The target is super-infection exclusion protein B from Gammaproteobacteria.

Target sequence: IKMQNDKVRSVIQNLTEEQSMVLCAALNEGRKYVVTSKQFPYISELIELGVLNKTFSRWNGKHILFPIEDIYWTELVASYDPYNIEIKPRPRSK

Starting binder: NAARLIRNLIEYAIDLIEFVIEDDRRQGRRGGRRRRIRRVMRVIRTIIMMVIRVIRRVQEEEEEEQ

Co-folded model of the target and the binder:
Amino acid sequence: IKMQNDKVRSVIQNLTEEQSMVLCAALNEGRKYVVTSKQFPYISELIELGVLNKTFSRWNGKHILFPIEDIYWTELVASYDPYNIEIKPRPRSK
Amino acid sequence: NAARLIRNLIEYAIDLIEFVIEDDRRQGRRGGRRRRIRRVMRVIRTIIMMVIRVIRRVQEEEEEEQ
């Protein structure tokens, strides 16, 4: 649990601008999934990081919906600043 | 490369707007025009804020080079 939390925070701390945008769009709409109709490299990166779940993805006729893993979603919600549309990594409190 | 980053942000925004419109249409008559406009404006706001952030970073880098 501790190593998993450290990994989750490290990944969120080091998101690129495109990765952050994709996740902020989901957070701003309250969607626990990322949407794409194309193979964007930054979405593939999120799958490789373990943020997005490829196995349970769903296709809706044009777009693929990739669920955001629970362990990341929890920290993303806690780190999201809706006023600035920004994911602000939180310092470890414990 | 700032230009490529901004292009990528806009490209994804267009894709997401297409999704929002299609998703609202599939929910049928329950979705209203106001809800659809609100959802699209949320995507646009997200992109505008991200683009502004990229431009500010480029300006800071130019000031450091001077």
């Amino acid at each position: 649990i501790k190593m998993q939390n450290d990994k989750v925070r490290s990944v969120i701390q080091n998101l690129t601008e495109e990765q952050s945008m994709v996740l902020c769009a989901a957070l701003n709409e309250g969607r626990k999934y990322v949407v794409t109709s194309k193979q964007f490299p930054y979405i593939s990166e999120l799958i490789e990081l373990g943020v997005l779940n490829k196995t349970f993805s769903r296709w809706n006729g044009k777009h693929i919906l990739f669920p955001i893993e629970d362990i990341y979603w929890t920290e993303l919600v806690a780190s999201y600043d809706p006023y600035n549309i920004e994911i602000k990594p939180r310092p470890r409190s414990k | 490369n700032a230009a490529r980053l901004i292009r990528n942000l806009i490209e994804y925004a267009i894709d997401l707007i297409e999704f929002v419109i299609e998703d609202d249409r599939r929910q049928g008559r329950r979705g209203g025009r106001r809800r659809r406009i609100r959802r699209v404006m949320r995507v646009i706001r997200t992109i505008i804020m991200m683009v502004i952030r990229v431009i500010r970073r480029v300006q800071e880098e130019e000031e450091e080079e001077q």

All structures and binding outcomes here are computed predictions, not measurements.

## Mutant 1: F19→Y + T46→M

Versus the starting design, our first parent, F19→Y + T46→M is probably the stronger binder. In binder helix 1, Y19 keeps the old ring's contacts with target V35 and H63, and its hydroxyl allows a hydrogen bond to target Y33. In helix 2, M46 trades threonine's hydrogen bond to target N28 for nonpolar contact with A25, while staying against I85. Either substitution could be responsible, and both carry forward.

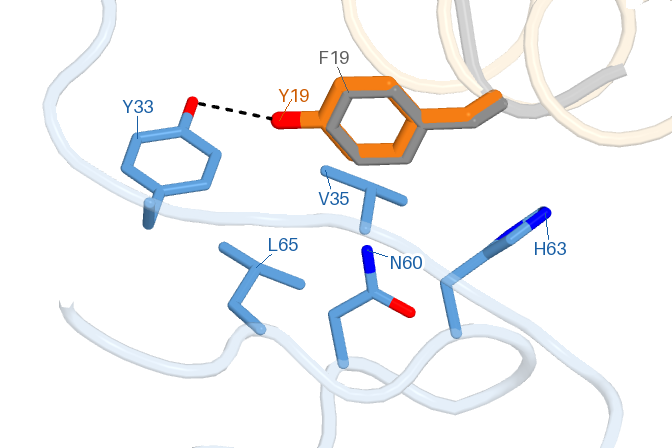
F19→Y near target Y33, V35 and H63, with the old side chain gray, the new one orange and target residues blue. The close-ups each come from a single predicted structure, whose polar contacts are dashed; the text counts only contacts that most of the models share.

## Mutant 2: Y12→D

Y12→D may render the binder far less potent than the parent. The helix 1 tyrosine lies against target M21, V22 and F40 and hydrogen-bonds to the V35 backbone. Aspartate loses all of this and only grazes target T36 and Y42. A short, charged side chain is presumably a poor filler for this hydrophobic patch, so Y12 stays.

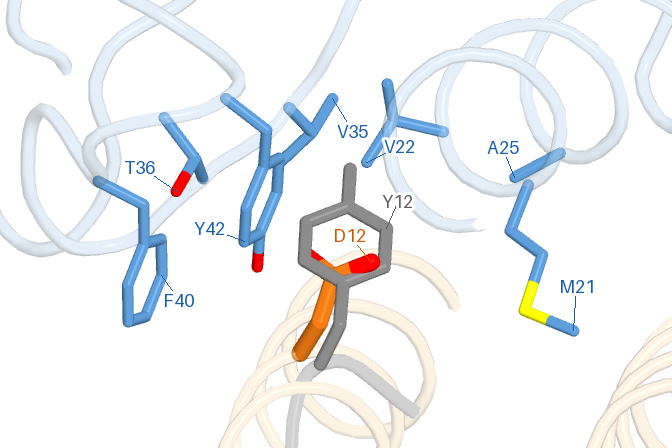
Y12→D among target M21, V22, V35 and F40.

## Mutant 3: L5→F

With L5→F, predicted binding comes out stronger than for the parent. Near the start of helix 1, leucine rests against target E17 and E18. Phenylalanine keeps those contacts and also reaches target M21. Aromatic rings pair well with methionine, which plausibly explains the gain. This mutant becomes the parent.

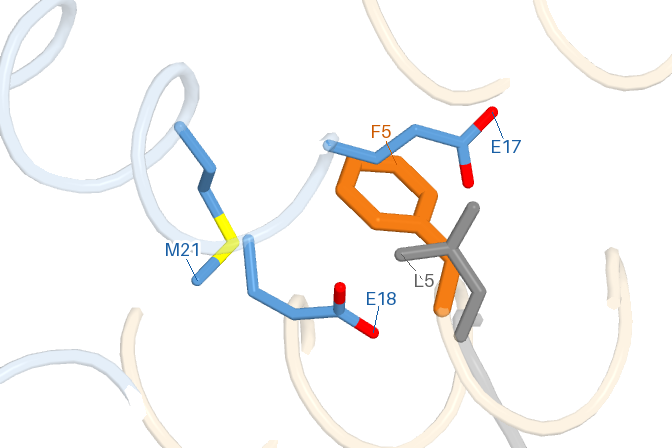
L5→F beside target E17, E18 and M21.

## Mutant 4: D15→I + L16→Q

For D15→I + L16→Q, modelled binding improves on the parent. These helix 1 neighbours change polarity in opposite directions. Position 15 gives up hydrogen bonds to target S37 and H63, and isoleucine instead nestles against T36, K38 and F40. L16 hardly reaches the target, whereas Q16 contacts A25 and hydrogen-bonds to R31 and the V35 backbone. We cannot divide the credit, and both substitutions are kept.

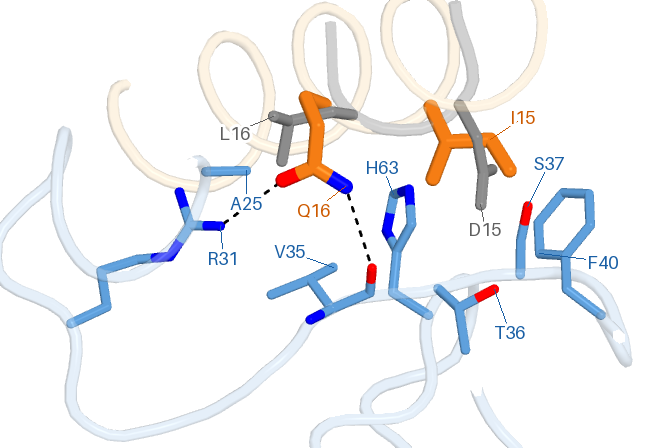
D15→I + L16→Q with target A25, R31, V35, T36, S37 and F40.

## Mutant 5: E18→L + M46→H

Under E18→L + M46→H, the interface is expected to become weaker. Binder position 18 only brushes target H63, before and after. H46 retains the contacts with target A25 and I85 and adds C24, but binder M50 loses target M21. A rigid, polar ring may suit this nonpolar surface less than methionine does, though the pairing leaves that unproven. The parent stands.

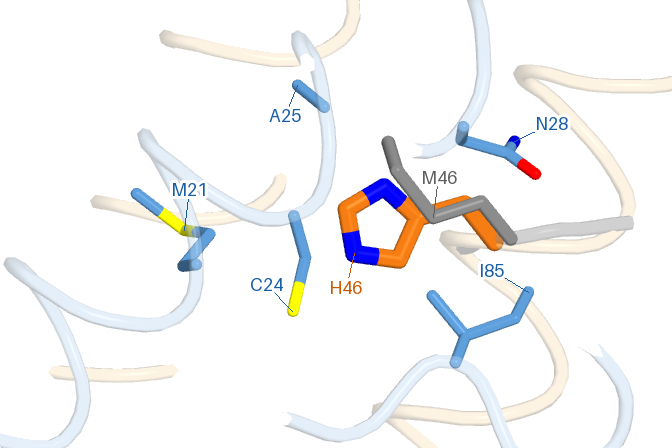
M46→H near target M21, C24, A25 and I85.

## Mutant 6: R42→P

When it comes to R42→P, predicted binding stays about where it was. The helix 2 arginine loses its salt bridge to target E29 and its side-chain contacts with N28, while the binder backbone still hydrogen-bonds to N28. This side chain therefore seems dispensable, although proline is generally a risk in a helix. The parent keeps R42.

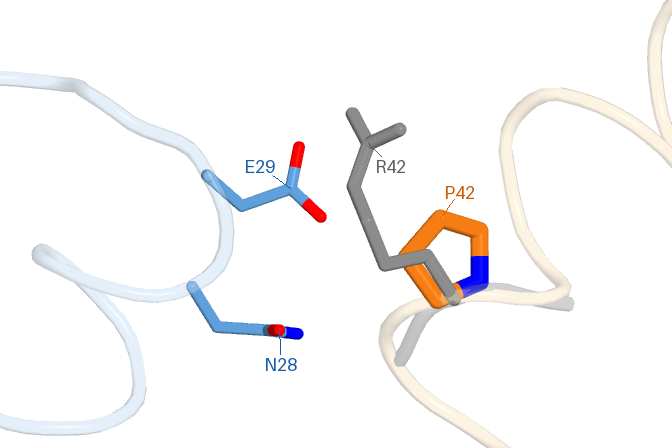
R42→P beside target N28 and E29.

## Mutant 7: V20→I + R26→V

Versus the parent, V20→I + R26→V is probably about as good a binder. Both helix 1 positions are peripheral. V20 skims target E29 and R31, and I20 only E29; R26 skims target N60, and V26 has no lasting partner. There is little to gain or lose, and neither substitution is adopted.

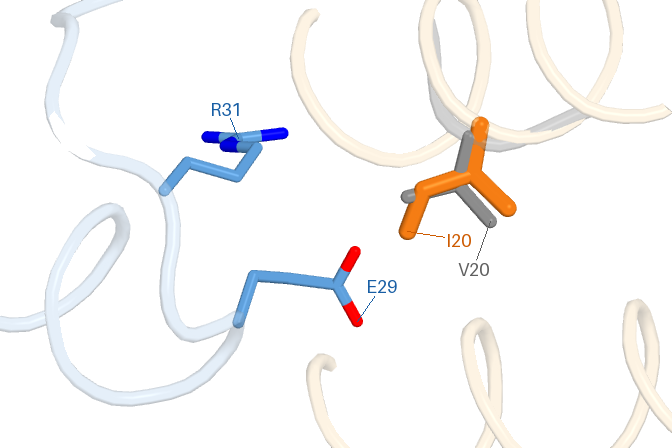
V20→I near target E29 and R31.

## Mutant 8: R42→Y + R53→Q

R42→Y + R53→Q may leave the binder less potent than the parent. In helix 2, Y42 keeps only the backbone hydrogen bond to target N28. Q53 still hydrogen-bonds to the backbone of target N84 and I85 but, being neutral, loses the salt bridge to E86. Since proline is tolerated at 42, the lost charge at 53 is the likelier cause, though a cost from tyrosine is not excluded. Both arginines stay.

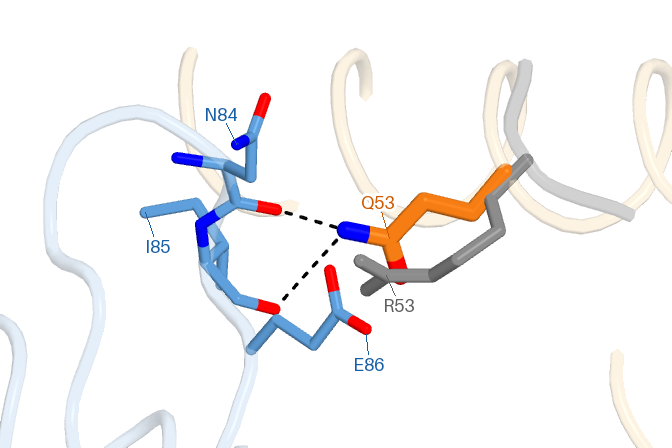
R53→Q beside target N84, I85 and E86.

## Mutant 9: E11→Q

With E11→Q, computed binding is about equal to the parent's. In helix 1, glutamine preserves the contact with target F40 and drops the salt bridge to K38. That ion pair apparently contributes little, as is common when water competes for the charges. The parent is unchanged.

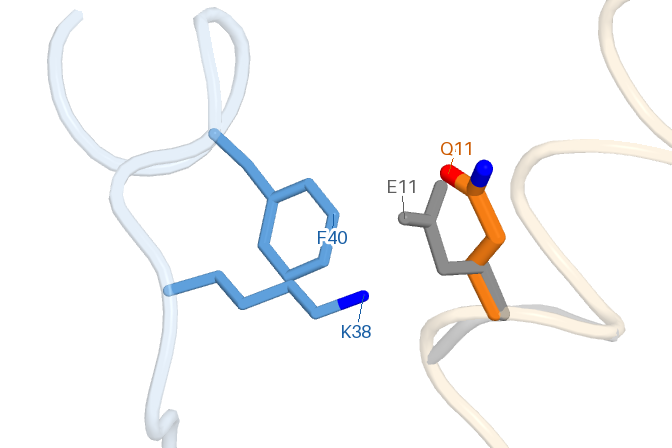
E11→Q beside target K38 and F40.

## Mutant 10: Y19→L + M46→L

For Y19→L + M46→L, modelled binding deteriorates sharply. L19 still touches target R31 and V35 but loses H63 and Y33, including the hydrogen bond. L46 keeps target A25 and I85 and adds C24 and N28. Elsewhere, binder Y12 loses its hydrogen bond to the target V35 backbone. The contacts point toward the missing tyrosine at 19, but neither substitution is tested alone. Both are discarded.

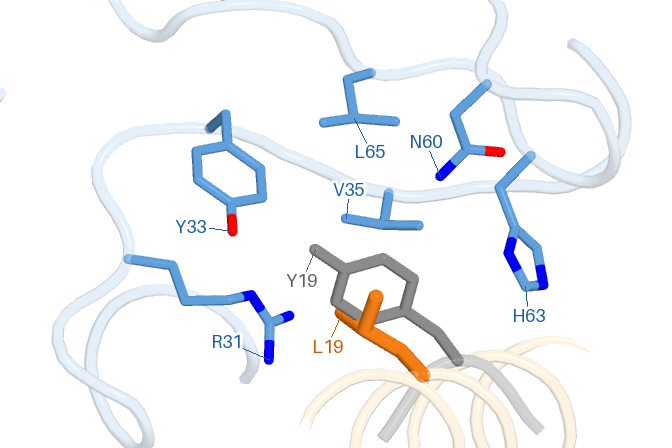
Y19→L among target R31, Y33, V35 and H63.

## Mutant 11: E11→I + Y12→F

Under E11→I + Y12→F, the predicted interface becomes much weaker. The binder cannot be placed reliably on the target, so we have no new contacts to read. Isoleucine cannot form a salt bridge with target K38, but losing that bridge is tolerated in mutant 9. Phenylalanine lacks the hydroxyl that presumably ties Y12 to the target V35 backbone, making it a suspect, although isoleucine may also contribute. We keep the parent.

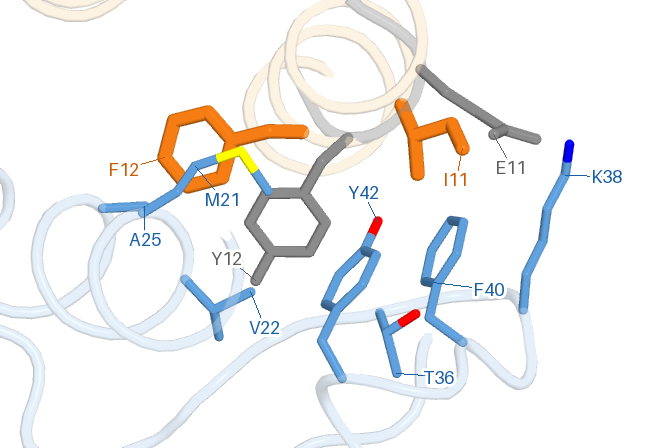
E11→I + Y12→F laid onto the parent's pose, near target M21, V22, K38 and F40.

## Mutant 12: N8→A + Y12→W

With N8→A + Y12→W, binding is expected to get far worse. In helix 1, A8 loses asparagine's hydrogen bond to target E18 and only grazes F40 and Y42. W12 spreads further than tyrosine, adding target A25, V35 and T36, yet makes no hydrogen bond to the V35 backbone. Broader contact apparently fails to make up for the missing polar anchors, though we cannot say which matters more. Neither substitution is kept.

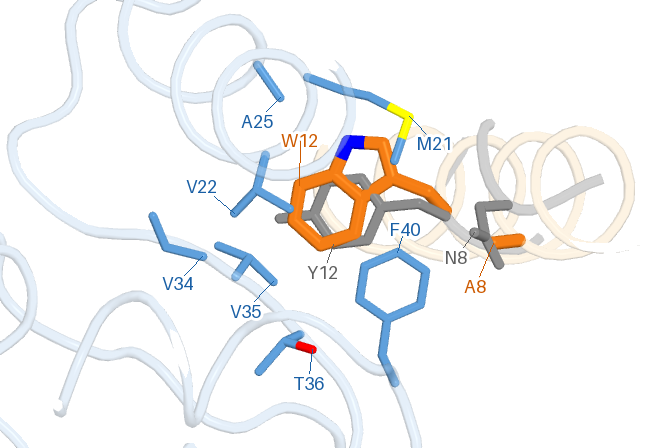
N8→A + Y12→W with target M21, V22, A25, V35, T36 and F40.

## Mutant 13: R39→M

Versus the parent, R39→M is probably an equally good binder, or nearly so. The helix 2 salt bridge to target E29 disappears, and methionine finds no stable partner. As with R42, an arginine paired with target E29 seems optional. The parent remains.

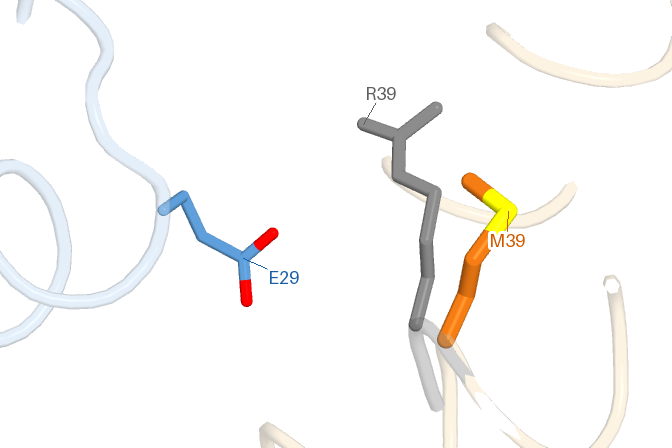
R39→M near target E29.

## Mutant 14: E11→R + E22→D

E11→R + E22→D may leave the binder about as potent as the parent. R11 still touches target F40 but now puts a positive charge near K38. Further along helix 1, the shorter D22 preserves the salt bridge to target K62 with less close contact. Tolerance of a charge reversal again suggests that pairing with K38 matters little. Neither substitution carries forward.

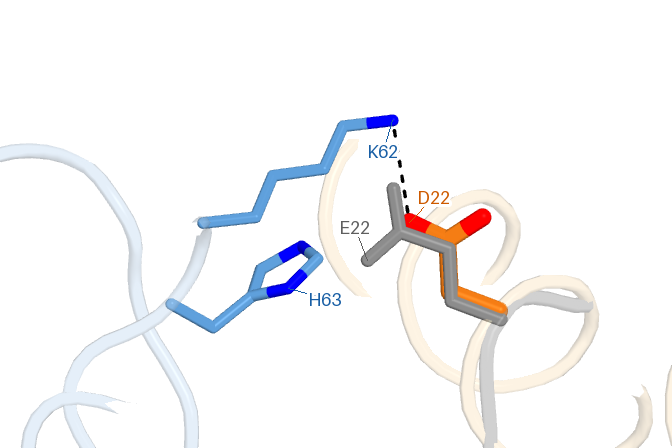
E22→D near target K62 and H63.

## Mutant 15: L9→F + R57→K

With L9→F + R57→K, predicted binding comes out far weaker than for the parent. Yet F9 in helix 1 still touches target M21, and K57 in helix 2 still forms a salt bridge with E17. The losses lie elsewhere: binder N8 lets go of target E18, and binder I15 of target K38. The bulkier ring might displace helix 1, but the contacts at the substituted positions do not explain the result. The parent stands.

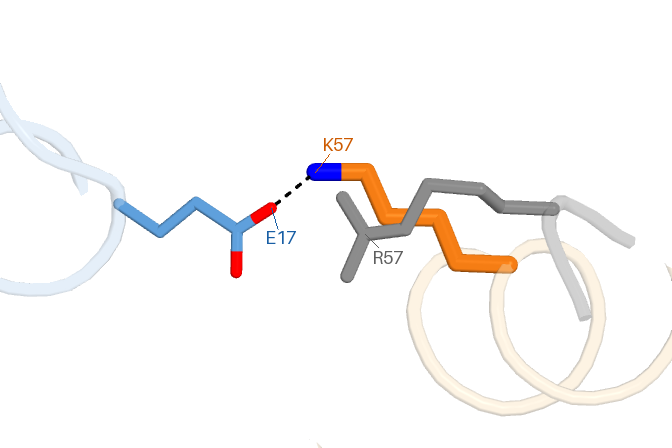
R57→K beside target E17.

## Mutant 16: F5→L + E11→Q

For F5→L + E11→Q, computed binding declines relative to the parent. L5 retains target E17 and E18 but no longer reaches M21. Q11 loses the salt bridge to target K38 and has only a faint contact with F40. Because E11→Q alone is neutral and L5→F alone is favorable, removing the ring most likely causes the decline. Both substitutions are dropped.

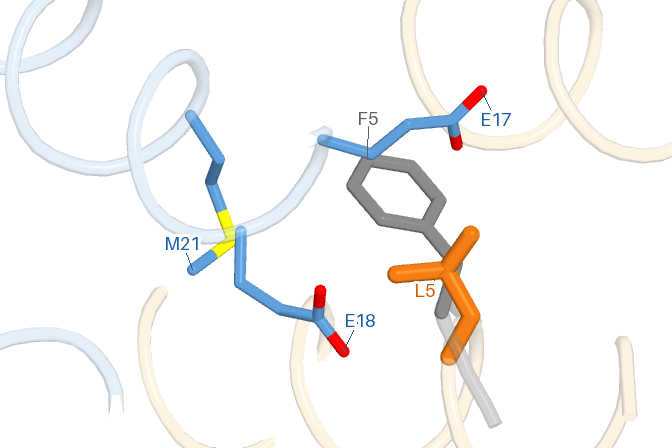
F5→L beside target E17, E18 and M21.

## Mutant 17: E22→D + R26→Q

Under E22→D + R26→Q, the modelled interface becomes neither appreciably stronger nor weaker. D22 again holds the salt bridge to target K62, while Q26 loses arginine's glancing contact with N60. This end of helix 1 appears permissive, and the parent is unchanged.

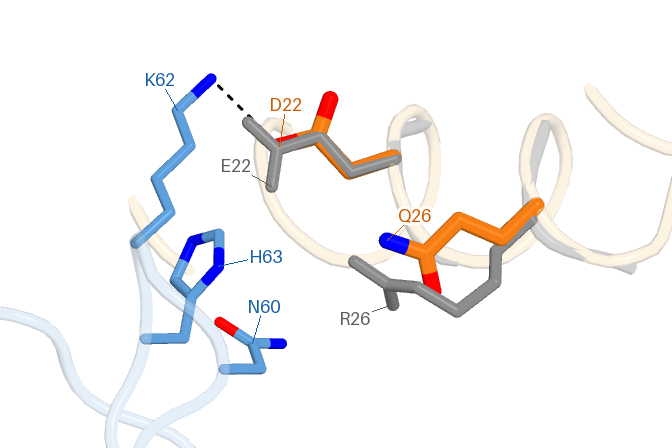
E22→D + R26→Q near target N60, K62 and H63.

## What the target wants

The best design is mutant 4, which carries L5→F + D15→I + L16→Q + F19→Y + T46→M and is predicted to bind far better than the starting design.

Final binder: NAARFIRNLIEYAIIQIEYVIEDDRRQGRRGGRRRRIRRVMRVIRMIIMMVIRVIRRVQEEEEEEQ

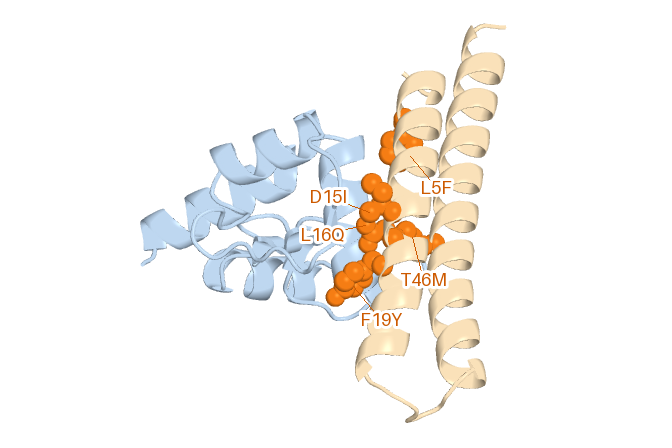
The final complex, with the target pale blue, the binder pale orange and side chains that differ from the start as orange spheres.

In helix 1, the predictions favor tyrosine at 12, covering target M21, V22 and F40 while hydrogen-bonding to the V35 backbone, and phenylalanine at 5, reaching target M21. With evidence only from paired substitutions, they also favor nonpolar I15 against target F40, Q16 bonding to target R31 and V35, and Y19 bonding to target Y33. In helix 2, again from pairs, they favor flexible M46 against target A25 and I85, and positively charged R53 beside target E86.

The predictions argue against replacing Y12, even with another aromatic, or shrinking F5 to leucine. N8, L9 and R57 are best left alone, since the paired mutants that alter them fare much worse. Binder positions 11, 20, 22, 26, 39 and 42 each tolerate some change without gain. Overall, the predictions favor close nonpolar fit with well-placed hydrogen bonds over salt bridges to target K38 or E29.